A tyrosine on a loop of the target, a cupin from Pseudomonadota, lies where two binding loops of a nanobody meet. Around it, the site offers aromatic rings, exposed backbone and a neighbouring arginine and aspartate.

Target sequence, possibly one domain of the protein: MATISTTAIHLEERAWIPNNPRLPVIVYDAAFPGEGGDDLATAMEARFGANGWPAQWRNGIYDFHHYHSQGHEVLGIAAGSAEVVLGGPKGRILAVRAGNVLLLPAGTGHCRGNASSNFLVVGAYPPGQSGNIIRDAPTSAIREAIAQLRFPPMDPVYGQDGPLTQHWANNL

Starting nanobody: QLQLVESGGGLVQAGGSMRLSCAASRNIGMLEMGWHRQAPGKQRELVAKILFASTTYADSVKGRFTISRDNTKNTVYLQMNSLKVEDTAVYYCAAYDFGTRKTYWGQGTQVTVSS

Modelled complex:
């Protein structure tokens, strides 16, 4: 298996986006080898699901800034390429392409910029969680929900020993 | 702009089944799609909605109605089983675009449940 480069990105609250002050975004570069397409999407769904992050959809990323309060989110880039802005308007720009994976803790602002016409993403969440769409400043209830949201003790890409287990701590 | 066209309504006996379809003029994969209904003299009410894999149903239809979507056909469906006279209404397809915060409505299709 090729070496996977991973990066942890800590995001402070920015504008109306809360981000997650405790949990970093984790970026997995080249987490899945090969060309993009349906075969890669299937492989991502199988691996995320086996690691406790069942996939819920294949689609794109919204081209407006938003965040989720009811789900920690895995985005597997299954085809094509895009720019993704993290953390809020004028936030950090990532170039992503097929084989990349983003682990976004609840609260993380994200927005798609330019994208190839075949851009395809697998979205996955822990059981019982979802990618609800919020485009407004958080209420105190939303901040509490983000802070208390649990997650599996397994990394969506690595399983038992990976960047999630190194950088994310449960609130129990 | 987004245009929504409902079909599949009509007359059905109580206890029967019916499937409504809503064809959209563009990709619906990232929209919250839904069905609402309005009986004569009543306010329009939510029946069911779907966003990705997440579905929500009004209590009055849980277990009898199923919303689903086929993104390749830009179509959302409402399967209605065990129909009751109380389900008689005009059924409207709705789409909510989180980006523009705009709701789009179809023209409606009549469902009449006879005893």
């Amino acid at each position: 298996m090729a070496t996977i480069s991973t990066t942890a990105i800590h995001l402070e609250e920015r504008a109306w986006i809360p981000n997650n002050p405790r949990l970093p975004v984790i970026v997995y570069d080249a987490a899945f080898p090969g060309e993009g397409g349906d075969d890669l999407a299937t492989a991502m769904e199988a691996r995320f699901g086996a690691n406790g992050w069942p996939a819920q959809w294949r689609n794109g990323i919204y081209d407006f800034h938003h965040y989720h309060s009811q789900g920690h989110e895995v985005l597997g880039i299954a085809a094509g390429s895009a720019e993704v802005v993290l953390g809020g308007p004028k936030g950090r720009i990532l170039a992503v392409r097929a084989g990349n994976v983003l682990l976004l803790p609840a609260g993380t602002g994200h927005c798609r910029g330019n994208a190839s016409s075949n851009f395809l993403v697998v979205g996955a969440y822990p059981p019982g969680q979802s990618g609800n769409i919020i485009r407004d400043a958080p209420t105190s209830a939303i901040r509490e929900a983000i802070a208390q949201l649990r997650f599996p003790p397994m990394d969506p890409v690595y399983g038992q020993d990976g960047p999630l287990t190194q950088h994310w701590a449960n609130n129990l | 702009q987004l245009q929504l066209v409902e079909s599949g309504g009509g007359l059905v006996q109580a206890g029967g089944s019916m499937r409504l379809s809503c064809a959209a003029s563009r990709n619906i994969g990232m929209l919250e799609m839904g069905w609402h209904r309005q009986a004569p003299g009543k306010q329009r009410e939510l029946v069911a909605k779907i966003l990705f894999a997440s579905t929500t149903y009004a209590d009055s239809v849980k277990g009898r109605f199923t919303i689903s979507r086929d993104n390749t056909k830009n179509t959302v469906y409402l399967q209605m089983n065990s129909l009751k006279v109380e389900d008689t209404a005009v059924y409207y397809c709705a789409a909510y675009d989180f980006g523009t915060r705009k709701t789009y409505w179809g023209q409606g299709t009549q469902v009449t449940v006879s005893s």

Numbering runs sequentially along each chain, not by an antibody scheme. That tyrosine is target Tyr62, touched by binder Met30 in CDR1 and Phe52 in CDR2, while CDR3 reaches target Phe64, Ile133, Arg135 and Asp136. All mutations are in the binder, and each trial starts from the working design, the best so far. However plausible, these structures and outcomes are computed, not measured.

## Trial 1: Positions 53 and 98

Judge alanine 53 to leucine with phenylalanine 98 to tyrosine: does binding drop?

Prediction: No, it climbs, and both mutations are kept. Leu53 rests against target Gln56, which alanine only grazes. Tyr98 preserves the ring's contacts with target Phe64 and Ile133 and adds a backbone hydrogen bond to Arg135. Either mutation could be responsible.

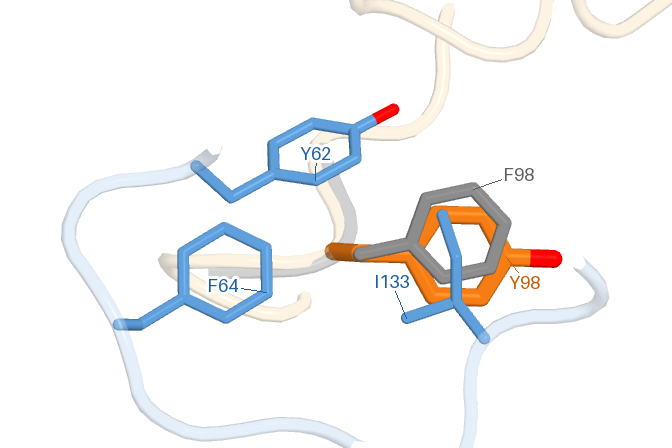
Phenylalanine 98 to tyrosine, with the old side chain gray, the new one orange and target Tyr62, Phe64 and Ile133 blue. Only one of the repeated predictions is pictured each time, with dashes for its possible hydrogen bonds; some don't hold up in repeat predictions, and the text doesn't count them.

## Trial 2: Position 30

What's the likely effect of methionine 30 to phenylalanine?

Prediction: Likely a loss in binding, so methionine stays. Met30 lies against target Asn59, Ile61 and Tyr62, with a backbone hydrogen bond to Tyr62. The variant cannot be placed reliably; perhaps a rigid ring adapts less readily in this design.

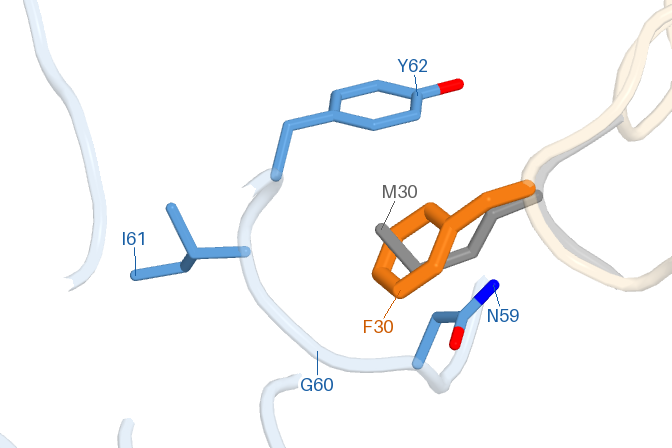
Methionine 30 to phenylalanine, beside target Asn59, Gly60, Ile61 and Tyr62.

## Trial 3: Position 98

Would you tell me whether tyrosine 98 to isoleucine makes the nanobody bind more tightly or more loosely?

Prediction: Far more loosely, so tyrosine stays. The variant's geometry is uncertain, but a short, branched side chain plausibly cannot cover target Phe64 and Ile133 as a ring does.

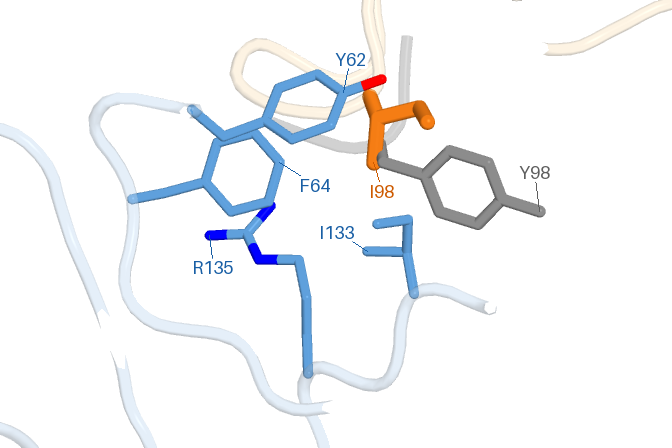
Tyrosine 98 to isoleucine, beside target Tyr62, Phe64, Ile133 and Arg135.

## Trial 4: Position 53

Suppose we need a binder at least as good as the working design. Does leucine 53 to alanine clear that bar?

Prediction: Yes, it roughly matches it, though without a gain leucine stays. Alanine also contacts target Gln56, and binder Phe52 picks up target Asn59. Since leucine proves dispensable, the first trial's gain probably comes from Tyr98.

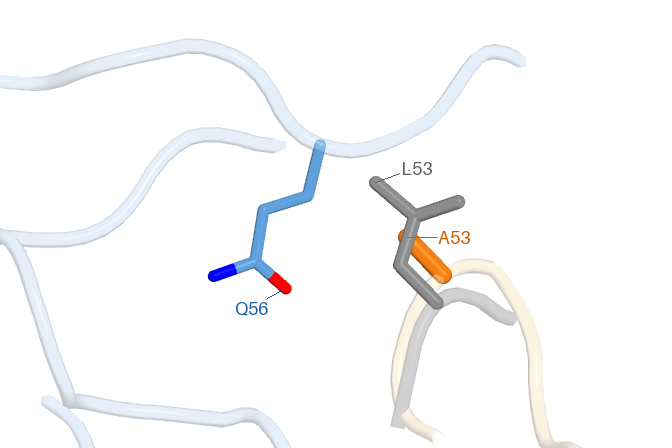
Leucine 53 to alanine, beside target Gln56.

## Trial 5: Positions 30 and 52

Which direction does binding move with methionine 30 to phenylalanine and phenylalanine 52 to lysine?

Prediction: Downward, and neither is kept. Lysine replaces a ring lying against target Trp57 and Tyr62, and no dependable structure emerges. The mutation at 30 already hurts alone, so lysine's share is unknown.

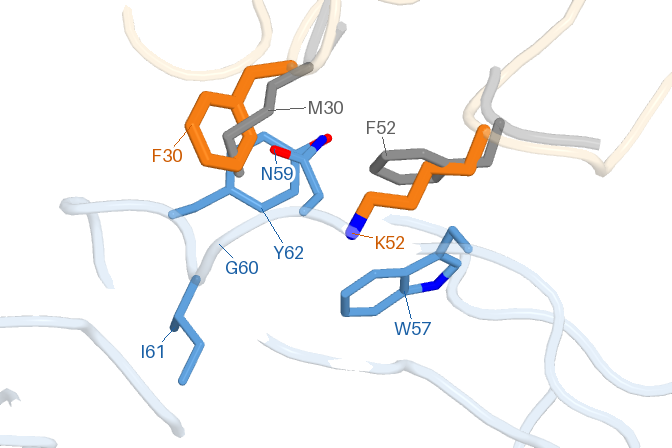
Methionine 30 to phenylalanine and phenylalanine 52 to lysine, near target Trp57 and Asn59 through Tyr62.

## Trial 6: Positions 52 and 55

Judge phenylalanine 52 to arginine with threonine 55 to proline: does binding drop?

Prediction: No, it climbs steeply, and both join the working design. Arg52 retains the contacts with target Trp57 and Tyr62 and adds a hydrogen bond to the backbone of Gly60. Arginine's flat, charged tip can lie against aromatic rings while donating hydrogen bonds, which may explain the gain. Neither residue at 55 steadily touches the target, though proline could stiffen the binder's loop. This trial cannot separate the two.

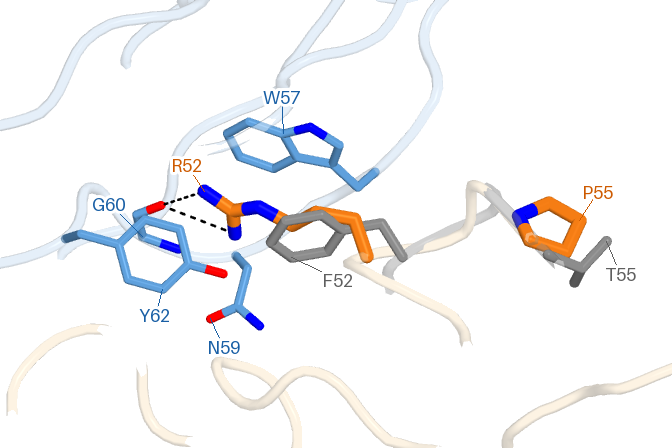
Phenylalanine 52 to arginine and threonine 55 to proline, with target Trp57, Asn59, Gly60 and Tyr62.

## Trial 7: Positions 53 and 99

What's the likely effect of leucine 53 to lysine with glycine 99 to serine?

Prediction: Likely weaker binding, so both are dropped. Lys53 leans on target Gln56, which leucine now only brushes. Ser99 touches target Phe64 but lacks glycine's backbone hydrogen bond to Arg135. The added packing apparently does not pay, though either mutation could be at fault.

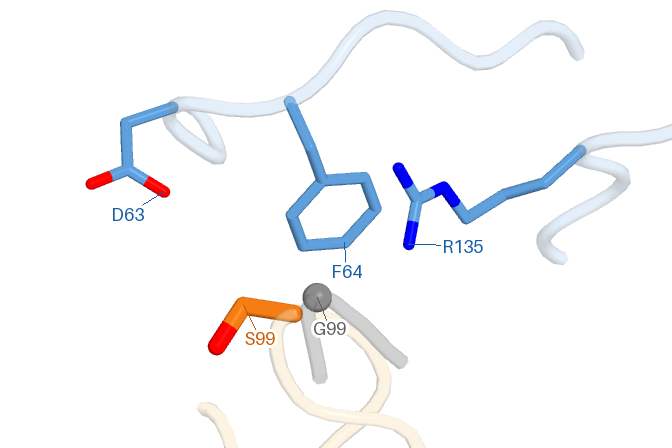
Glycine 99 to serine, beside target Asp63, Phe64 and Arg135.

## Trial 8: Positions 29 and 52

Can you tell me whether glycine 29 to asparagine with arginine 52 to tyrosine tightens or loosens binding?

Prediction: It loosens it greatly, and neither is kept. Asn29 preserves the backbone hydrogen bond to target Asn59. Tyr52 contacts target Trp57, Asn59 and Tyr62 and hydrogen bonds to Tyr62, but the bond to Gly60 disappears. Losing that bond and arginine's charge may be costly, as may losing glycine's flexibility.

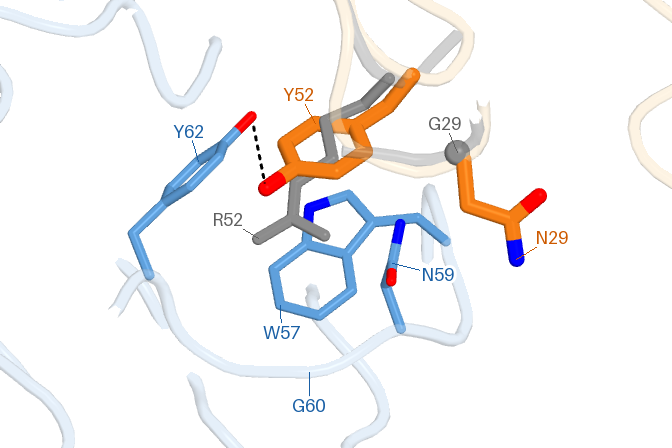
Glycine 29 to asparagine and arginine 52 to tyrosine, near target Trp57, Asn59, Gly60 and Tyr62.

## Trial 9: Position 30

We need to equal the present working design. Does methionine 30 to phenylalanine clear that bar?

Prediction: Yes, it comes out about level, and methionine stays. Phe30 contacts target Asn59, Gly60 and Tyr62, giving up Ile61 and the backbone bond to Tyr62. Binder Arg52 gains a hydrogen bond to that tyrosine, perhaps compensating. Compare trial 2: a mutation's cost can depend on its surroundings.

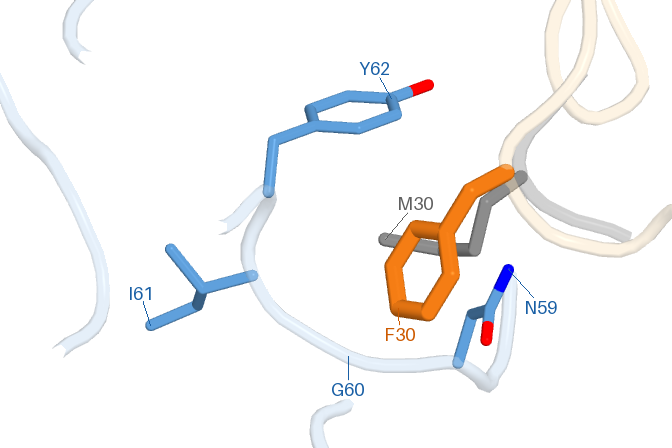
Methionine 30 to phenylalanine, against target Asn59, Gly60, Ile61 and Tyr62.

## Trial 10: Positions 51 and 52

Which way does binding move with leucine 51 to arginine and arginine 52 to isoleucine?

Prediction: Sharply downward, so both are discarded. With no trustworthy structure, we can only infer why. A charge replaces the leucine touching hydrophobic target Ile133, and isoleucine's side chain cannot hydrogen bond to target Gly60.

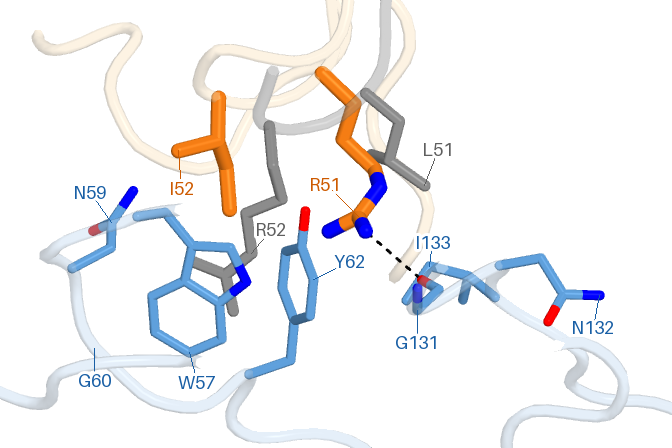
Leucine 51 to arginine and arginine 52 to isoleucine, near target Trp57, Gly60, Tyr62 and Ile133.

## Trial 11: Positions 52 and 99

Judge arginine 52 to valine with glycine 99 to leucine: does binding drop?

Prediction: Yes, heavily, and the working design stands. The new contacts are uncertain. Valine lacks arginine's reach and polar tip, while leucine may crowd the spot where the binder's backbone meets target Arg135.

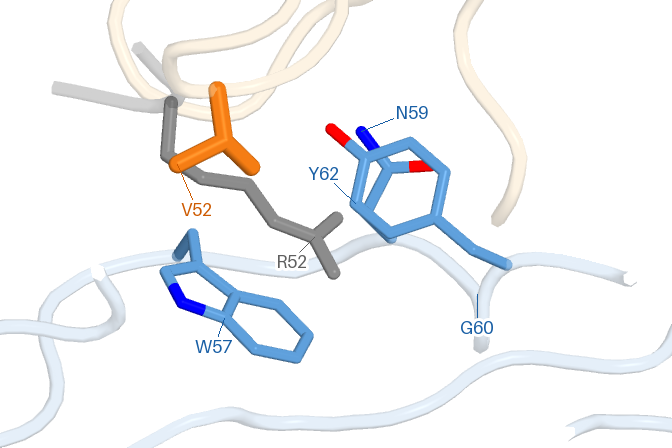
Arginine 52 to valine, beside target Trp57, Asn59, Gly60 and Tyr62.

## Trial 12: Positions 98 and 101

What should we expect from tyrosine 98 to methionine with arginine 101 to alanine?

Prediction: Likely a large loss in binding; neither is kept. Binder Arg101 forms a salt bridge with target Asp136 and hydrogen bonds to the backbone of Arg135, despite that residue's like charge. Alanine's side chain can do neither, and methionine removes the ring at 98. The variant has no reliable placement, and either loss could matter.

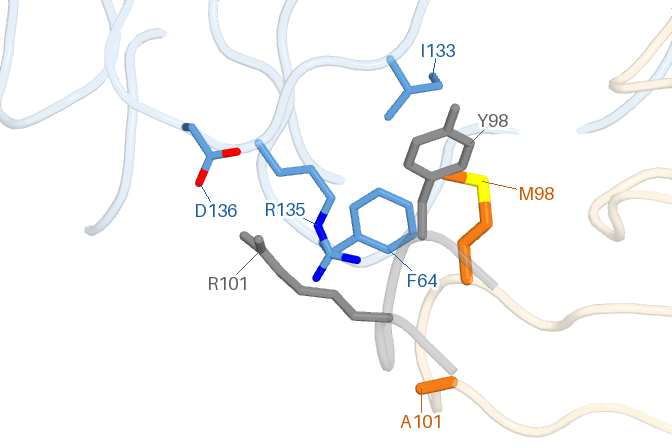
Tyrosine 98 to methionine and arginine 101 to alanine, near target Phe64, Ile133, Arg135 and Asp136.

## Trial 13: Positions 52 and 53

Would you say the nanobody binds more tightly or more loosely with arginine 52 to phenylalanine and leucine 53 to alanine?

Prediction: Much more loosely, so the pair is rejected. Phe52 touches target Trp57, Asn59 and Tyr62 but cannot supply the hydrogen bond to Gly60. Position 53 skims target Gln56 either way, making arginine's removal the likelier cause.

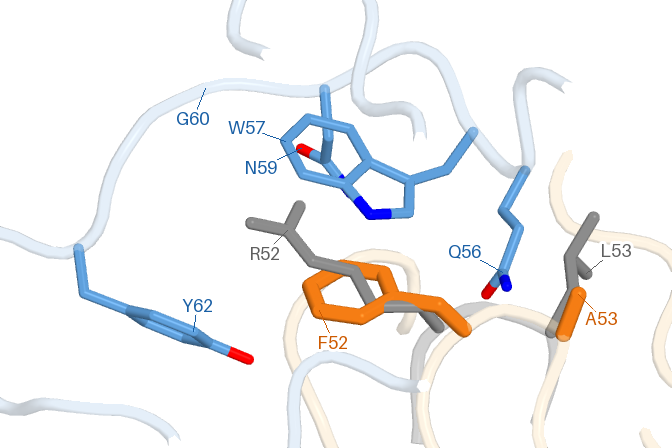
Arginine 52 to phenylalanine and leucine 53 to alanine, near target Gln56, Trp57, Gly60 and Tyr62.

## Trial 14: Positions 99 and 102

The working design sets the bar. Does glycine 99 to serine with lysine 102 to glutamate clear it?

Prediction: No, it falls far short, and both are dropped. Ser99 touches target Phe64 and this time keeps the backbone bond to Arg135, while neither residue at 102 makes lasting contact. The contacts do not explain this loss.

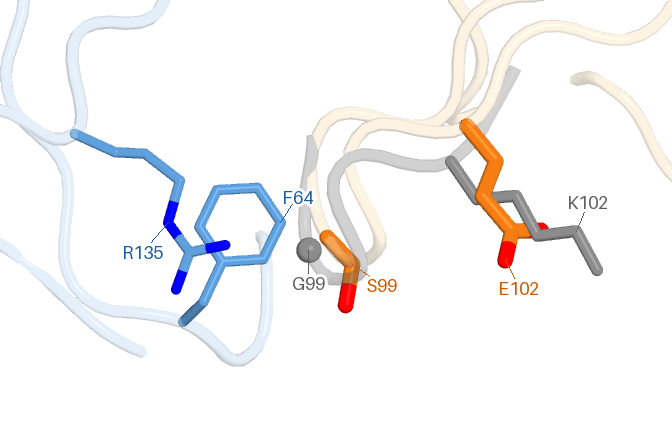
Glycine 99 to serine and lysine 102 to glutamate, with target Phe64 and Arg135.

## Trial 15: Position 53

Which direction does binding now move with leucine 53 to alanine alone?

Prediction: Upward, and alanine is carried forward. It settles against target Gln56, which leucine scarcely reaches. The same mutation is neutral in trial 4, so the smaller residue may better suit a loop containing Arg52 and Pro55. This also points to arginine's removal as the problem in trial 13.

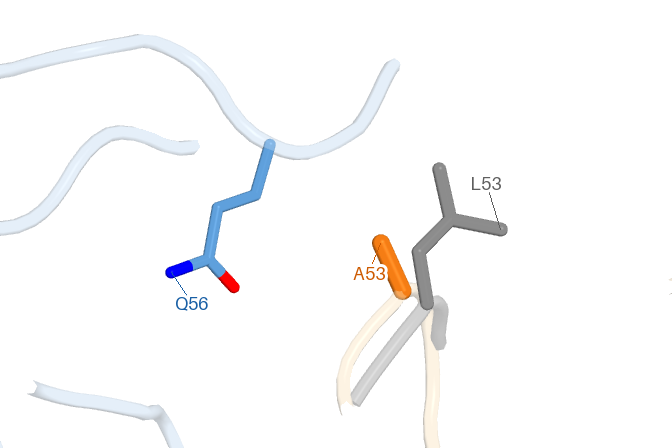
Leucine 53 to alanine, next to target Gln56.

## Trial 16: Positions 55 and 98

Judge proline 55 to threonine with tyrosine 98 to proline: does binding drop?

Prediction: Yes, steeply, so neither is kept. Pro98 contacts target Tyr62, Phe64 and Ile133 and retains the backbone bond to Arg135, while position 55 still has no steady partner. These contacts leave the loss unexplained; moving prolines in and out may disturb either loop.

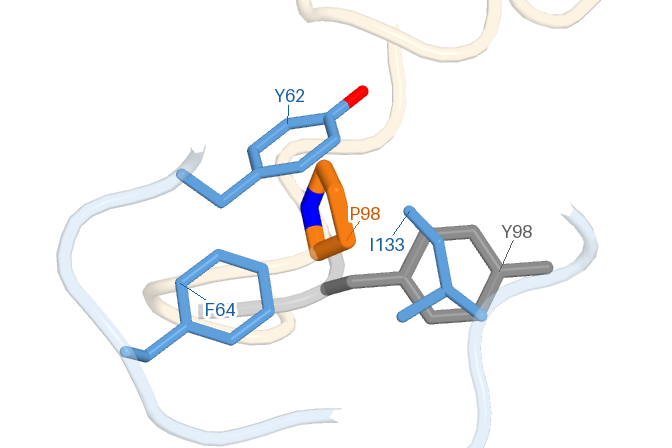
Tyrosine 98 to proline, beside target Tyr62, Phe64 and Ile133.

## Trial 17: Position 54

What's the likely effect of serine 54 to asparagine?

Prediction: Likely no real change, so serine stays. Both small polar residues hydrogen bond to target Gln56, which probably makes them interchangeable.

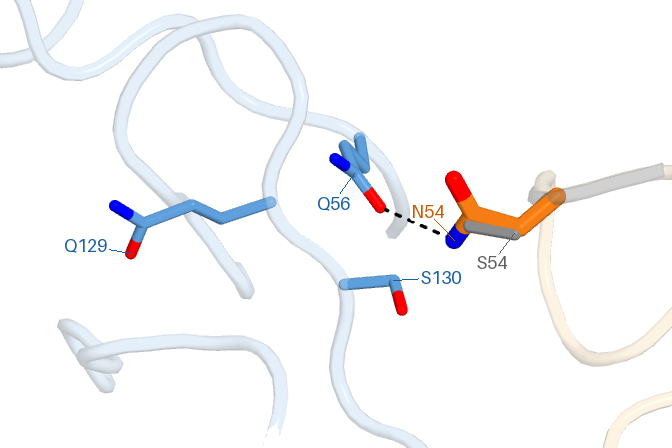
Serine 54 to asparagine, beside target Gln56, Gln129 and Ser130.

## What the target wants

The best design comes from trial 15 and is predicted to bind far better than the start. It carries phenylalanine 52 to arginine, threonine 55 to proline and phenylalanine 98 to tyrosine.

Final nanobody: QLQLVESGGGLVQAGGSMRLSCAASRNIGMLEMGWHRQAPGKQRELVAKILRASPTYADSVKGRFTISRDNTKNTVYLQMNSLKVEDTAVYYCAAYDYGTRKTYWGQGTQVTVSS

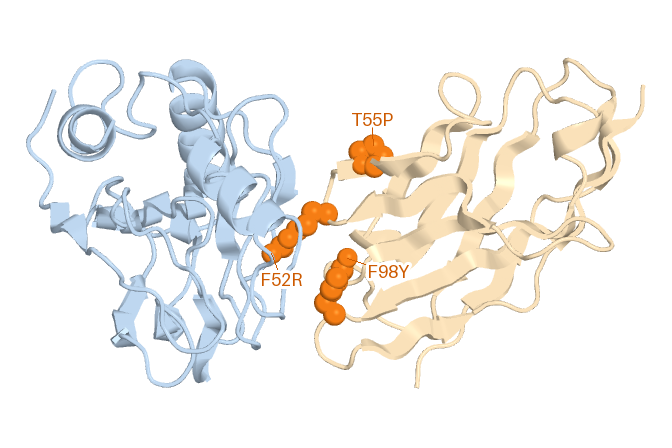
The final complex, with the target pale blue, the binder pale orange and side chains that differ from the start as orange spheres.

The predictions favor arginine at binder position 52, lying against target Trp57 and Tyr62 while bonding to Gly60, and tyrosine at 98, covering target Phe64 and Ile133. Beside target Gln56, they favor alanine at 53 and accept serine or asparagine at 54. Flexible methionine suits position 30, with phenylalanine tolerated only once Arg52 and Pro55 are present.

The confidently modelled final interface also pairs binder Gly29 with target Asn59, binder Leu51 with target Ile133, binder Gly99 with target Arg135, and binder Arg101 with target Arg135 and Asp136. These binder residues, like Pro55, look worth keeping, although none is tested alone. The predictions discourage replacing Arg52, removing the aromatic ring at 98 and, less certainly, adding a side chain at 99.